Substitutions in an antibody against a Serratia lipoprotein

The target was a membrane lipoprotein lipid attachment site-containing protein from Serratia.

Target sequence: MRKIILAIVATAIFSGCTTGQLENQKPIFSSHSNKSPEKYTKCLAPKWQDINSTASVIETENGFRITTQGLGALSMATIEPDGAGGSNVNVYAVSRGFNNLWERDAKGCL

Starting antibody Fv, numbered sequentially along each chain: VH: QVQLLESGAVLARPGTSVKISCKASGFTFTNYAFHWVKQRPGQGLEWIGGNDAFDGETMYDPKFQGRVTITADTSTSTVFMELSSLRSEDTAVYYCARGMNGIVDYWGQGTLVTVSS VL: DIQMTQSPSSLSASVGDRVTITCKASQDVGVDLSWYQQKPEKAPKSLIYYAKFLMDGVPSRFSGSGSGTDYTLTISSLQPEDFATYYCLQTYFDSWTFGGGTKVEIK

A model of the two together, with the target as the first chain:
């Protein structure tokens, strides 16, 4: 089937992604922090809440997840143990470009 | 609540400079980028450039590069645009606007700059 | 250098009409496309962000669609207050670009 793949990708980008769909995209920011997942999350979550009051934290089996919402997921962070007391941080967002505060706050919390 | 209040109209001569301002209130200034947008009489909107108030990073449209400076003063929550070497085609209304994550959500009232000999 | 081409440049319509305005980008701008309304001698008003999401307070008769390079603003049933000029804006690249505008006039 001929052009379905392009239509599905475009539709997913513009139809308000789920957190799972957003996580399957390339992160806009990936880095390591010496902070534990809990400490890093305590830094990042309030900053994202200042941008968008829907920011919420979920503790997962492998660390923490922070999400913000509009008609679907707008941004999401995963904060997972690195095995040495620090964290592996990944940030996803529907938008890229100038003045990306999701990424900047994540960098500021490293 | 959210306000972007621009400075008053300016009459200037060709070859001089103008500096106009945009005073922000009602929100956390350093969470936003601020943009200047030009509109000549009867014409469309033209983006000039922006300043990210968090760290002072600037971007300019190449057509204005070298003639425009956009600055932000976090202590007064004020954004400025200085345009030099003024020409008759610089006669326009200049809007400030704030944005976050590519979303522009508030606009100033516009500042008329008139360049005449 | 990205170019944003709006069509049509102007149109005449009656109250109750369905109005469709297009914006074509010379390169893929993804979700970073927004729409603005401007009435004479007024500042622009933001309508739609990320191609399809309505700003708070914008009536549901406005909708946005499109992806990649081709985007559409639709007014499902034109109202008297909708006679204005409409602009698209790409915010994907470092230098931002407005479309040339579409003037919607009373027939």
């Amino acid at each position: 089937m001929r052009k379905i793949i392009l239509a599905i990708v475009a539709t997913a980008i513009f139809s308000g992604c789920t957190t799972g769909q957003l996580e399957n995209q390339k992160p806009i920011f990936s880095s390591h922090s010496n902070k534990s997942p809990e400490k890093y999350t305590k830094c990042l979550a309030p900053k994202w809440q200042d941008i968008n009051s829907t920011a919420s934290v979920i503790e997962t089996e492998n660390g923490f997840r922070i999400t913000t919402q509009g008609l679907g997921a707008l941004s999401m962070a995963t904060i997972e143990p690195d095995g040495a007391g620090g964290s592996n941080v990944n940030v996803y967002a529907v938008s890229r470009g100038f003045n990306n505060l999701w990424e900047r706050d994540a960098k500021g919390c490293l | 609540q959210v306000q972007l209040l621009e400075s008053g109209a300016v009459l200037a001569r060709p070859g001089t400079s103008v500096k106009i301002s945009c005073k922000a209130s009602g929100f956390t200034f350093t969470n936003y980028a601020f943009h200047w947008v030009k509109q000549r009489p009867g014409q469309g909107l033209e983006w000039i450039g922006g300043n990210d108030a968090f760290d002072g990073e600037t971007m300019y449209d190449p057509k204005f590069q070298g003639r425009v400076t956009i600055t932000a003063d976090t202590s007064t929550s004020t954004v400025f645009m200085e345009l030099s070497s003024l020409r008759s085609e610089d006669t326009a209304v200049y809007y400030c606007a704030r944005g976050m994550n590519g979303i522009v959500d508030y606009w100033g009232q516009g500042t008329l700059v008139t360049v005449s000999s | 250098d990205i170019q944003m081409t709006q069509s049509p440049s102007s149109l005449s319509a009656s109250v109750g009409d369905r109005v469709t305005i297009t914006c074509k980008a010379s390169q893929d701008v993804g979700v970073d496309l927004s729409w603005y309304q401007q009435k004479p001698e007024k500042a622009p008003k933001s309508l739609i962000y990320y191609a399809k999401f309505l700003m708070d307070g914008v009536p549901s008769r406005f909708s946005g669609s499109g992806s990649g390079t081709d985007y559409t603003l639709t007014i499902s049933s034109l109202q008297p207050e909708d006679f204005a000029t409409y602009y698209c804006l790409q915010t994907y690249f470092d230098s931002w670009t407005f479309g040339g505008g579409t003037k919607v006039e009373i027939k």

Every structure here was computed, and every statement about binding was inferred from those models rather than measured.

The first step made heavy-chain G50S+F54I, both in CDR-H2. The starting design had no reliable placement on the target, so neither old residue had known partners. The variant was a poorer predicted binder. It also lacked a dependable pose, leaving no contacts to explain the difference, and the starting design remained the current lead.

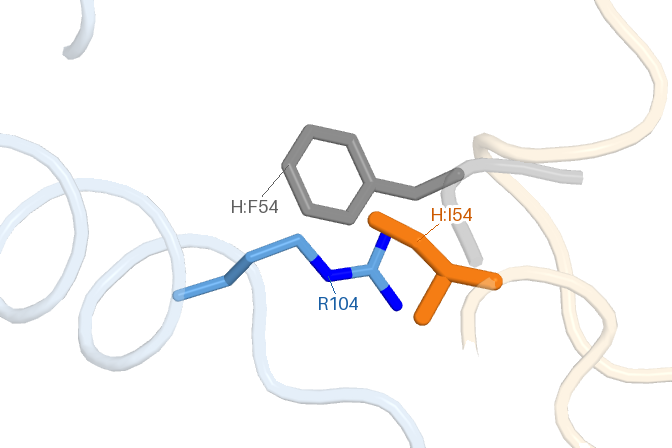
Heavy-chain F54I near target R104, with the old side chain in gray, the new one in orange and target residues in blue. In every panel, a dashed line is a polar contact in that particular model; the discussion ignores those that don't recur across predictions.

The second step paired heavy-chain T58A in CDR-H2 with light-chain W96Y in CDR-L3, again without known contacts for the old residues. Computed binding went up, and the variant became the current lead. A definite pose emerged in which light-chain Y96 packed against target F98, while heavy-chain A58 made no consistent contact. The smaller aromatic ring may have left room for the target's phenylalanine, although the substitutions were not tested separately.

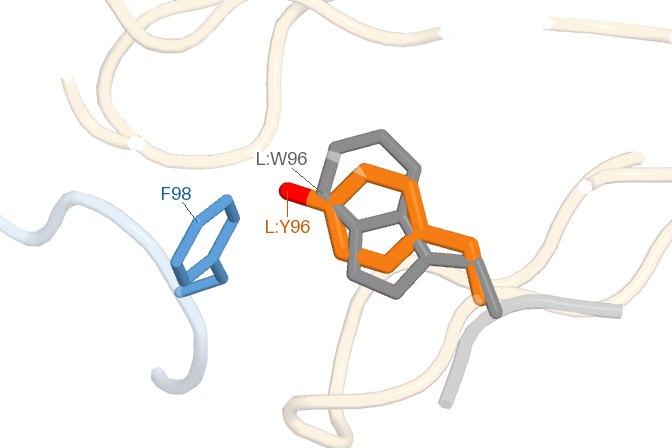
Light-chain W96Y beside target F98, with the old binder laid onto the new pose.

Light-chain D32K came next, in CDR-L1. The aspartate had rested against target S95 and formed hydrogen bonds to it and to the backbone of target R96. The substitution was expected to reduce affinity and was dropped. No reliable pose remained, plausibly because lysine could not accept those hydrogen bonds and brought a positive charge toward the target's arginine.

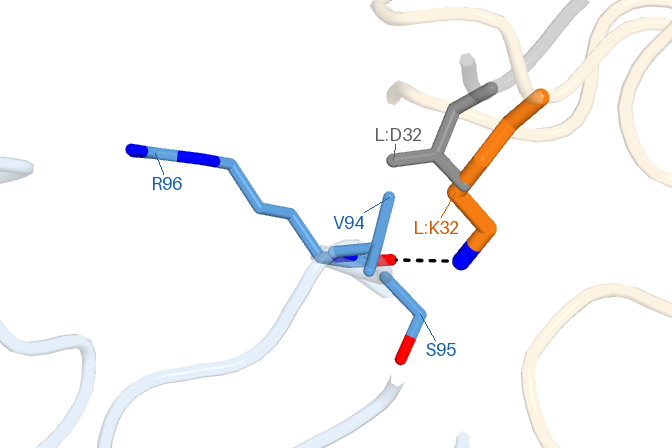
Light-chain D32K with target V94, S95 and R96.

Heavy-chain N101T altered CDR-H3. The asparagine had used its main chain to hydrogen-bond with target S95 and N99, and had both packed on target L101 and bonded to its backbone. The variant came out behind in the prediction and was set aside. Its placement became uncertain. Threonine branches close to the main chain, which may have disturbed this close backbone pairing.

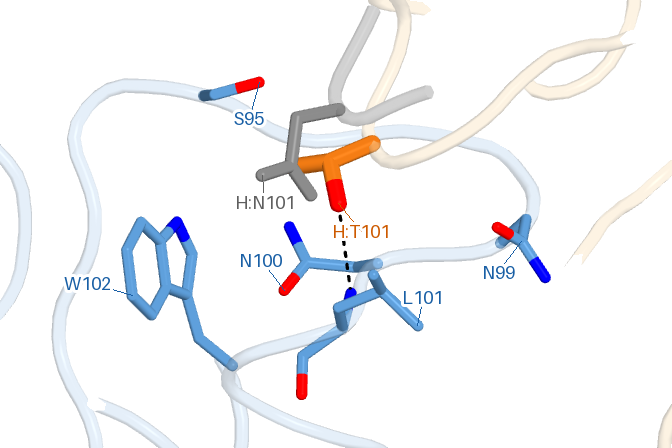
Heavy-chain N101T with target S95, N99, N100, L101 and W102.

The fifth step combined heavy-chain M100R in CDR-H3 with light-chain Y92R in CDR-L3. The methionine had lain against target L101, and the tyrosine against target R96. This was a far better predicted binder and became the current lead. Both arginines kept that packing, and light-chain R92 added a hydrogen bond to the backbone of target V94, despite the like charge of R96 nearby. Light-chain K52 and Y96 gained bonds to the backbone of target F14 and F98, respectively, while some heavy-chain contacts with target F98, N99 and R104 lapsed. Arginine offers a long aliphatic stem and a hydrogen-bond donor at its tip, so it probably preserved the packing while helping to secure the target's loop. The gain belonged to the pair.

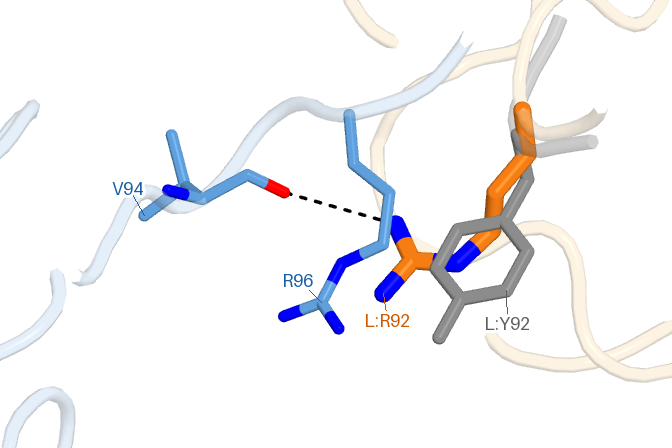
Light-chain Y92R with target V94 and R96.

Heavy-chain G99Y in CDR-H3 was then joined with light-chain F53V+R92Q in CDR-L2 and CDR-L3. The glycine had only grazed target N99, the phenylalanine had packed on target L71, and the arginine had engaged target V94 and R96. Computed binding fell sharply, and the variant was discarded. Heavy-chain Y99 packed on target N99, but light-chain V53 lost steady contact and Q92 merely brushed the loop. The shorter light-chain residues probably gave up more than the tyrosine supplied.

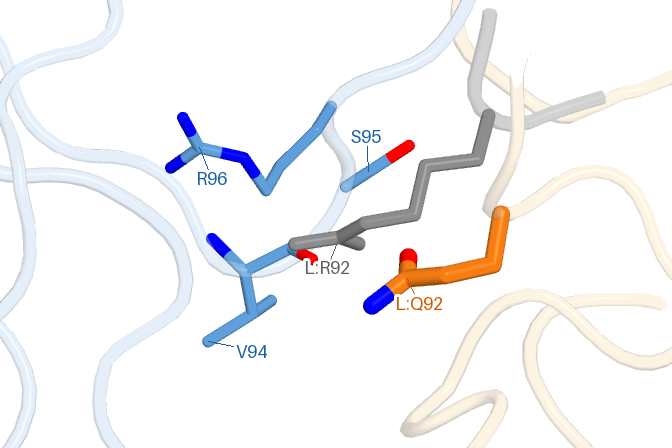
Light-chain R92Q with target V94, S95 and R96.

The seventh step made heavy-chain N101S with light-chain D32S. The old residues had both hydrogen-bonded to target S95, with the asparagine also holding target N99 and L101 and the aspartate target R96. The pair came out far behind in the prediction and was not kept. With no trustworthy pose, the cause was unclear, though altering two neighbors of the same target loop may have loosened its hold.

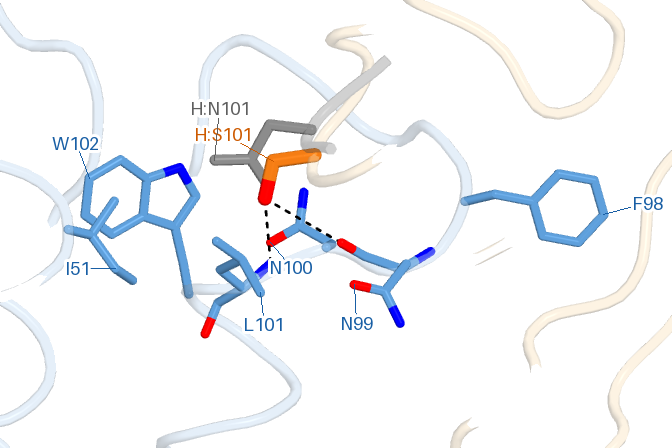
Heavy-chain N101S with target I51, F98, N99, N100, L101 and W102.

Heavy-chain D52N in CDR-H2 was tried with light-chain D32W+F93Q. Heavy-chain D52 had packed on target F98 and hydrogen-bonded to N99. Light-chain D32 had held target S95 and R96, and F93, in CDR-L3, had skimmed target G97 and F98. The combination was expected to reduce affinity greatly and was dropped. The model no longer settled on a pose. Tryptophan may have been too bulky beside the loop, but the other substitutions could also have been responsible.

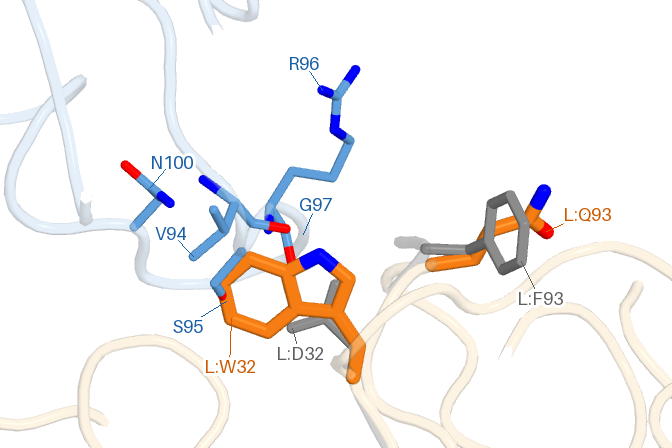
Light-chain D32W+F93Q with target V94, S95, R96, G97 and N100, the variant laid onto the earlier design's pose.

The ninth step, light-chain R92E, reversed the charge of the residue that packed on target R96 and bonded to the backbone of target V94. The result was a much poorer predicted binder, so arginine stayed. Glutamate kept the packing, formed a salt bridge with target R96 and made a main-chain hydrogen bond with target G97. It could not, however, donate a side-chain hydrogen bond to V94. That bond, also absent with tyrosine and glutamine, apparently mattered more than pairing opposite charges.

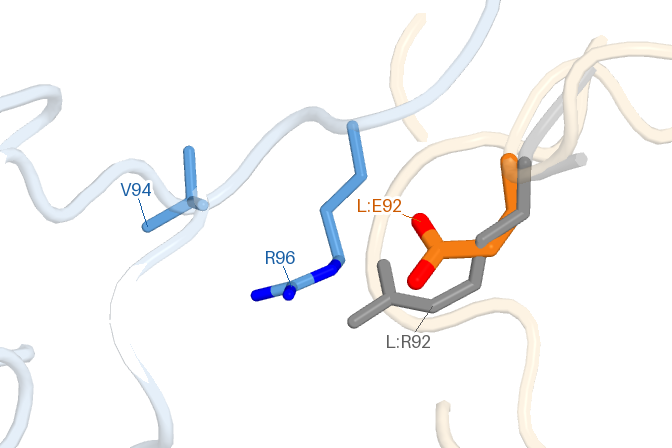
Light-chain R92E with target V94 and R96.

Heavy-chain A33E in CDR-H1 was next combined with light-chain D32E. The alanine had sat against target F98 and N99, and the aspartate against target S95 and R96. Computed binding dropped steeply, and neither substitution was retained. No dependable pose was found. A charged side chain may have crowded the alanine's snug site, and the longer light-chain acid may have overshot its partners.

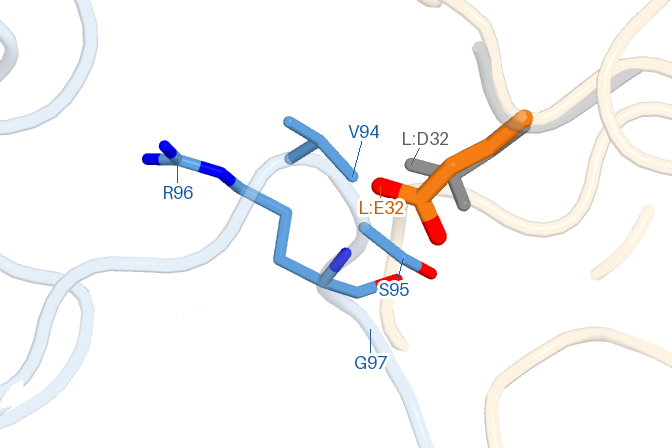
Light-chain D32E with target V94, S95, R96 and G97, the variant laid onto the earlier design's pose.

The eleventh step made heavy-chain F54A+N101S. The phenylalanine had packed on target R104, and the asparagine had engaged target S95, N99 and L101. The variant fell behind in the prediction, leaving the current lead in place. Heavy-chain A54 still touched target R104. The serine hydrogen-bonded to target N99 and L101 but lost the S95 bond and the L101 packing. Removing the aromatic face from the target's arginine was one plausible cost, though it was not isolated.

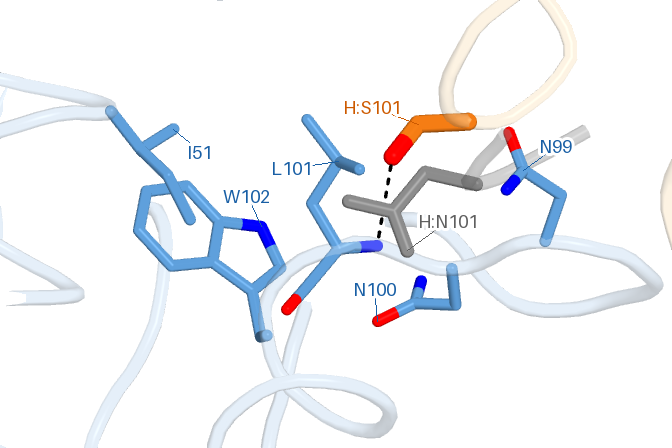
Heavy-chain N101S with target I51, N99, N100, L101 and W102.

Heavy-chain E57D in CDR-H2 was then tested with light-chain D32R+D94N. Heavy-chain E57 and light-chain D94, in CDR-L3, had each made only glancing contact with target F98, whereas light-chain D32 had bonded to target S95 and R96. This was a far poorer predicted binder and was set aside. Its pose was unresolved. As with lysine, a long positive residue facing target R96 was a likely contributor.

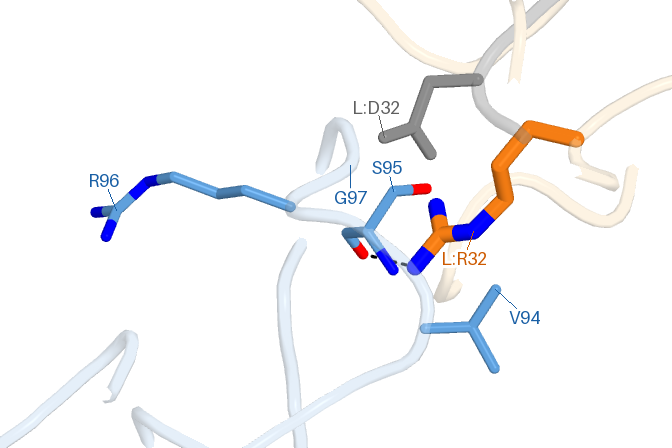
Light-chain D32R with target V94, S95, R96 and G97.

Light-chain D32Y replaced the same partner of target S95 and R96 on its own. It was expected to reduce affinity markedly and was not carried forward. The pose again became unreliable, suggesting that a large ring fitted poorly against this part of the loop.

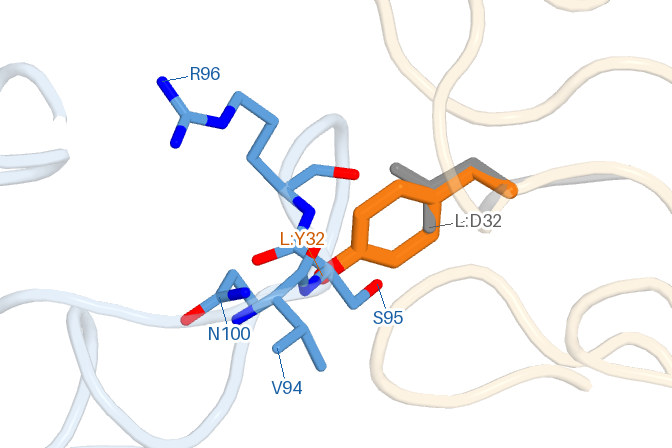
Light-chain D32Y with target V94, S95, R96 and N100, the variant laid onto the earlier design's pose.

The fourteenth step brought together heavy-chain N101S and light-chain D32I+D94N. Heavy-chain N101 had held target S95, N99 and L101, light-chain D32 had held target S95 and R96, and light-chain D94 had grazed target F98. The variant came out ahead in the prediction and became the current lead. The pose shifted. Light-chain I32 packed on target V94, and N94 packed on target G97 and hydrogen-bonded to the F98 backbone. Heavy-chain S101 bonded to target N99 and L101 and kept the L101 packing. Heavy-chain R100 reached the backbone of target D50 and light-chain Y49 bonded to target N52, while light-chain K52 lost its bond to target F14. A compact hydrophobic contact seems to have replaced the aspartate's polar ones in the new arrangement. Both N101S and D94N had appeared in variants with lower computed binding, so their value probably depended on their companions.

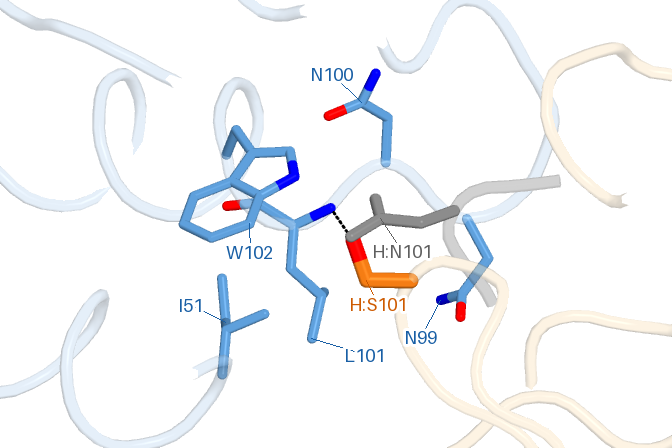
Heavy-chain N101S with target I51, N99, N100, L101 and W102.

Light-chain K52N followed, in CDR-L2, where the lysine had packed on target G70 and L71. Computed binding rose, and this variant took over as the current lead. The asparagine packed only on target L71, so the contacts did not explain the gain. A short neutral residue may simply have been easier to accommodate beside a leucine than a charged one.

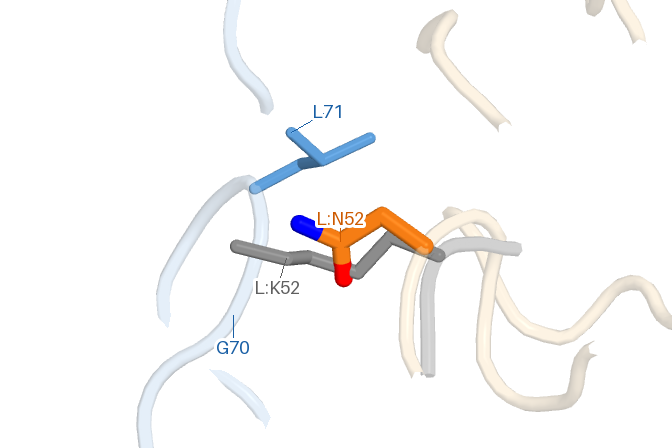
Light-chain K52N with target G70 and L71.

The sixteenth step was light-chain V31N in CDR-L1. The valine had lightly touched target L71 and L74. Predicted binding was essentially unchanged, and valine was kept. The asparagine brushed target G16, L71 and G72, consistent with a peripheral position that contributed little either way.

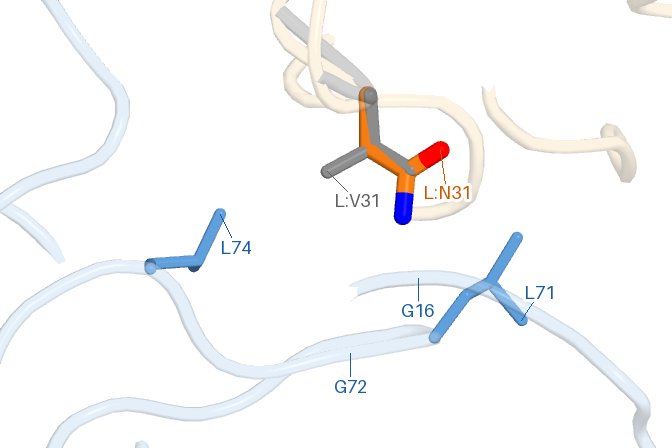
Light-chain V31N with target G16, L71, G72 and L74.

Light-chain Y49L+Y50F+A51E changed a framework residue and the start of CDR-L2. Y49 had hydrogen-bonded to target N52, Y50 had packed on target L74 and W102, and A51 had just reached target L71. The variant came out well behind in the prediction and was discarded. The pose moved, light-chain L49 and F50 made no steady contact, and E51 only grazed target I13. Heavy-chain R100 also lost its bond to target D50. Removing the tyrosine hydroxyls or placing an acid near a hydrophobic patch could each have unseated this side of the interface.

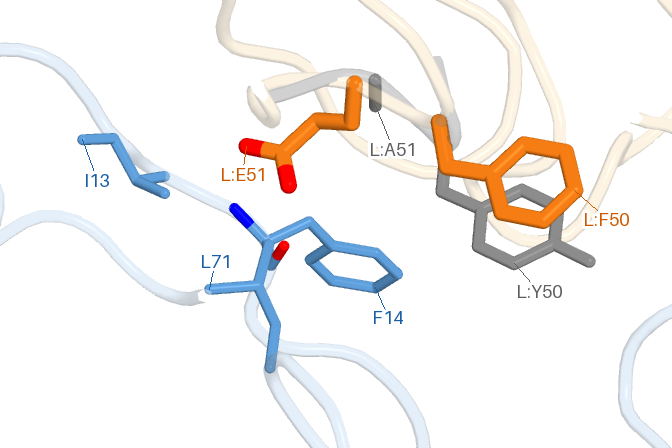
Light-chain Y50F+A51E with target I13, F14 and L71, the old binder laid onto the new pose.

Light-chain I32D+N52D put acids in place of the residues that packed on target V94 and L71, respectively. Computed binding went down substantially, and the current lead stood. Light-chain D32 recovered its hydrogen bonds to target S95 and R96, but D52 had no lasting contact. The pose shifted, breaking the contacts of heavy-chain R100 with target D50 and of light-chain Y49 and Y50 with target N52 and L74. The restored bonds apparently did not compensate for these losses, though neither acid could be blamed alone.

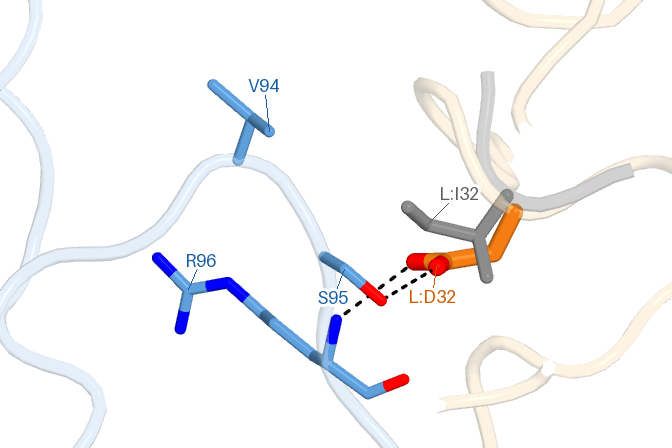
Light-chain I32D with target V94, S95 and R96, the old binder laid onto the new pose.

The best design overall was the one from the fifteenth step, carrying heavy-chain T58A+M100R+N101S and light-chain D32I+K52N+Y92R+D94N+W96Y. It was a far better predicted binder than the start, and its interface was modelled with confidence.

Final sequence: VH: QVQLLESGAVLARPGTSVKISCKASGFTFTNYAFHWVKQRPGQGLEWIGGNDAFDGEAMYDPKFQGRVTITADTSTSTVFMELSSLRSEDTAVYYCARGRSGIVDYWGQGTLVTVSS VL: DIQMTQSPSSLSASVGDRVTITCKASQDVGVILSWYQQKPEKAPKSLIYYANFLMDGVPSRFSGSGSGTDYTLTISSLQPEDFATYYCLQTRFNSYTFGGGTKVEIK

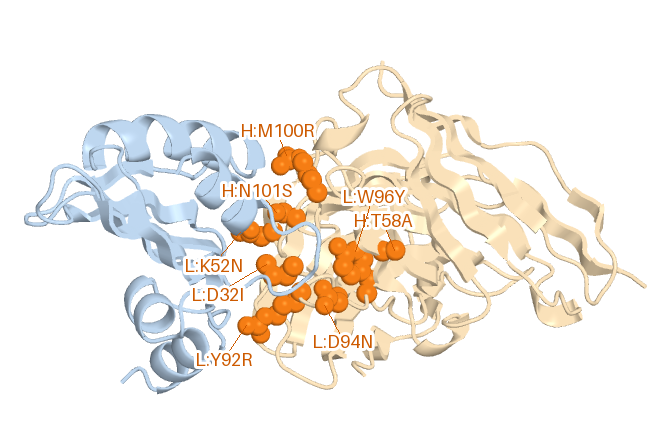
The whole final complex, with the target in pale blue, the binder in pale orange and the side chains that differ from the start as orange spheres.

The predictions favor a binder that grips the target loop from V94 to N99 and the adjoining L101, largely through backbone hydrogen bonds. Light-chain R92 and N94 and heavy-chain S101 supplied these, with a compact hydrophobic residue, light-chain I32, against target V94. Target F98 was best served by a mostly aromatic enclosure of light-chain Y96 and heavy-chain H35, W47 and M59. Nearby, a small heavy-chain A33 lay against target N99, heavy-chain D52 bonded to N99 and formed a salt bridge with target R104, and heavy-chain F54 packed on that arginine. Heavy-chain R100 spanned target L101 and the D50 backbone.

On the other side, the models favor aromatic residues at light-chain 49, 50 and 53 against target N52, L74 and W102, and a short neutral residue at light-chain 52 beside target L71. They argue against positive or large aromatic side chains at light-chain 32, threonine at heavy-chain 101 and, less directly, acids near target L71. They also disfavor trading the arginine at light-chain 92 for glutamate, even though doing so creates a salt bridge.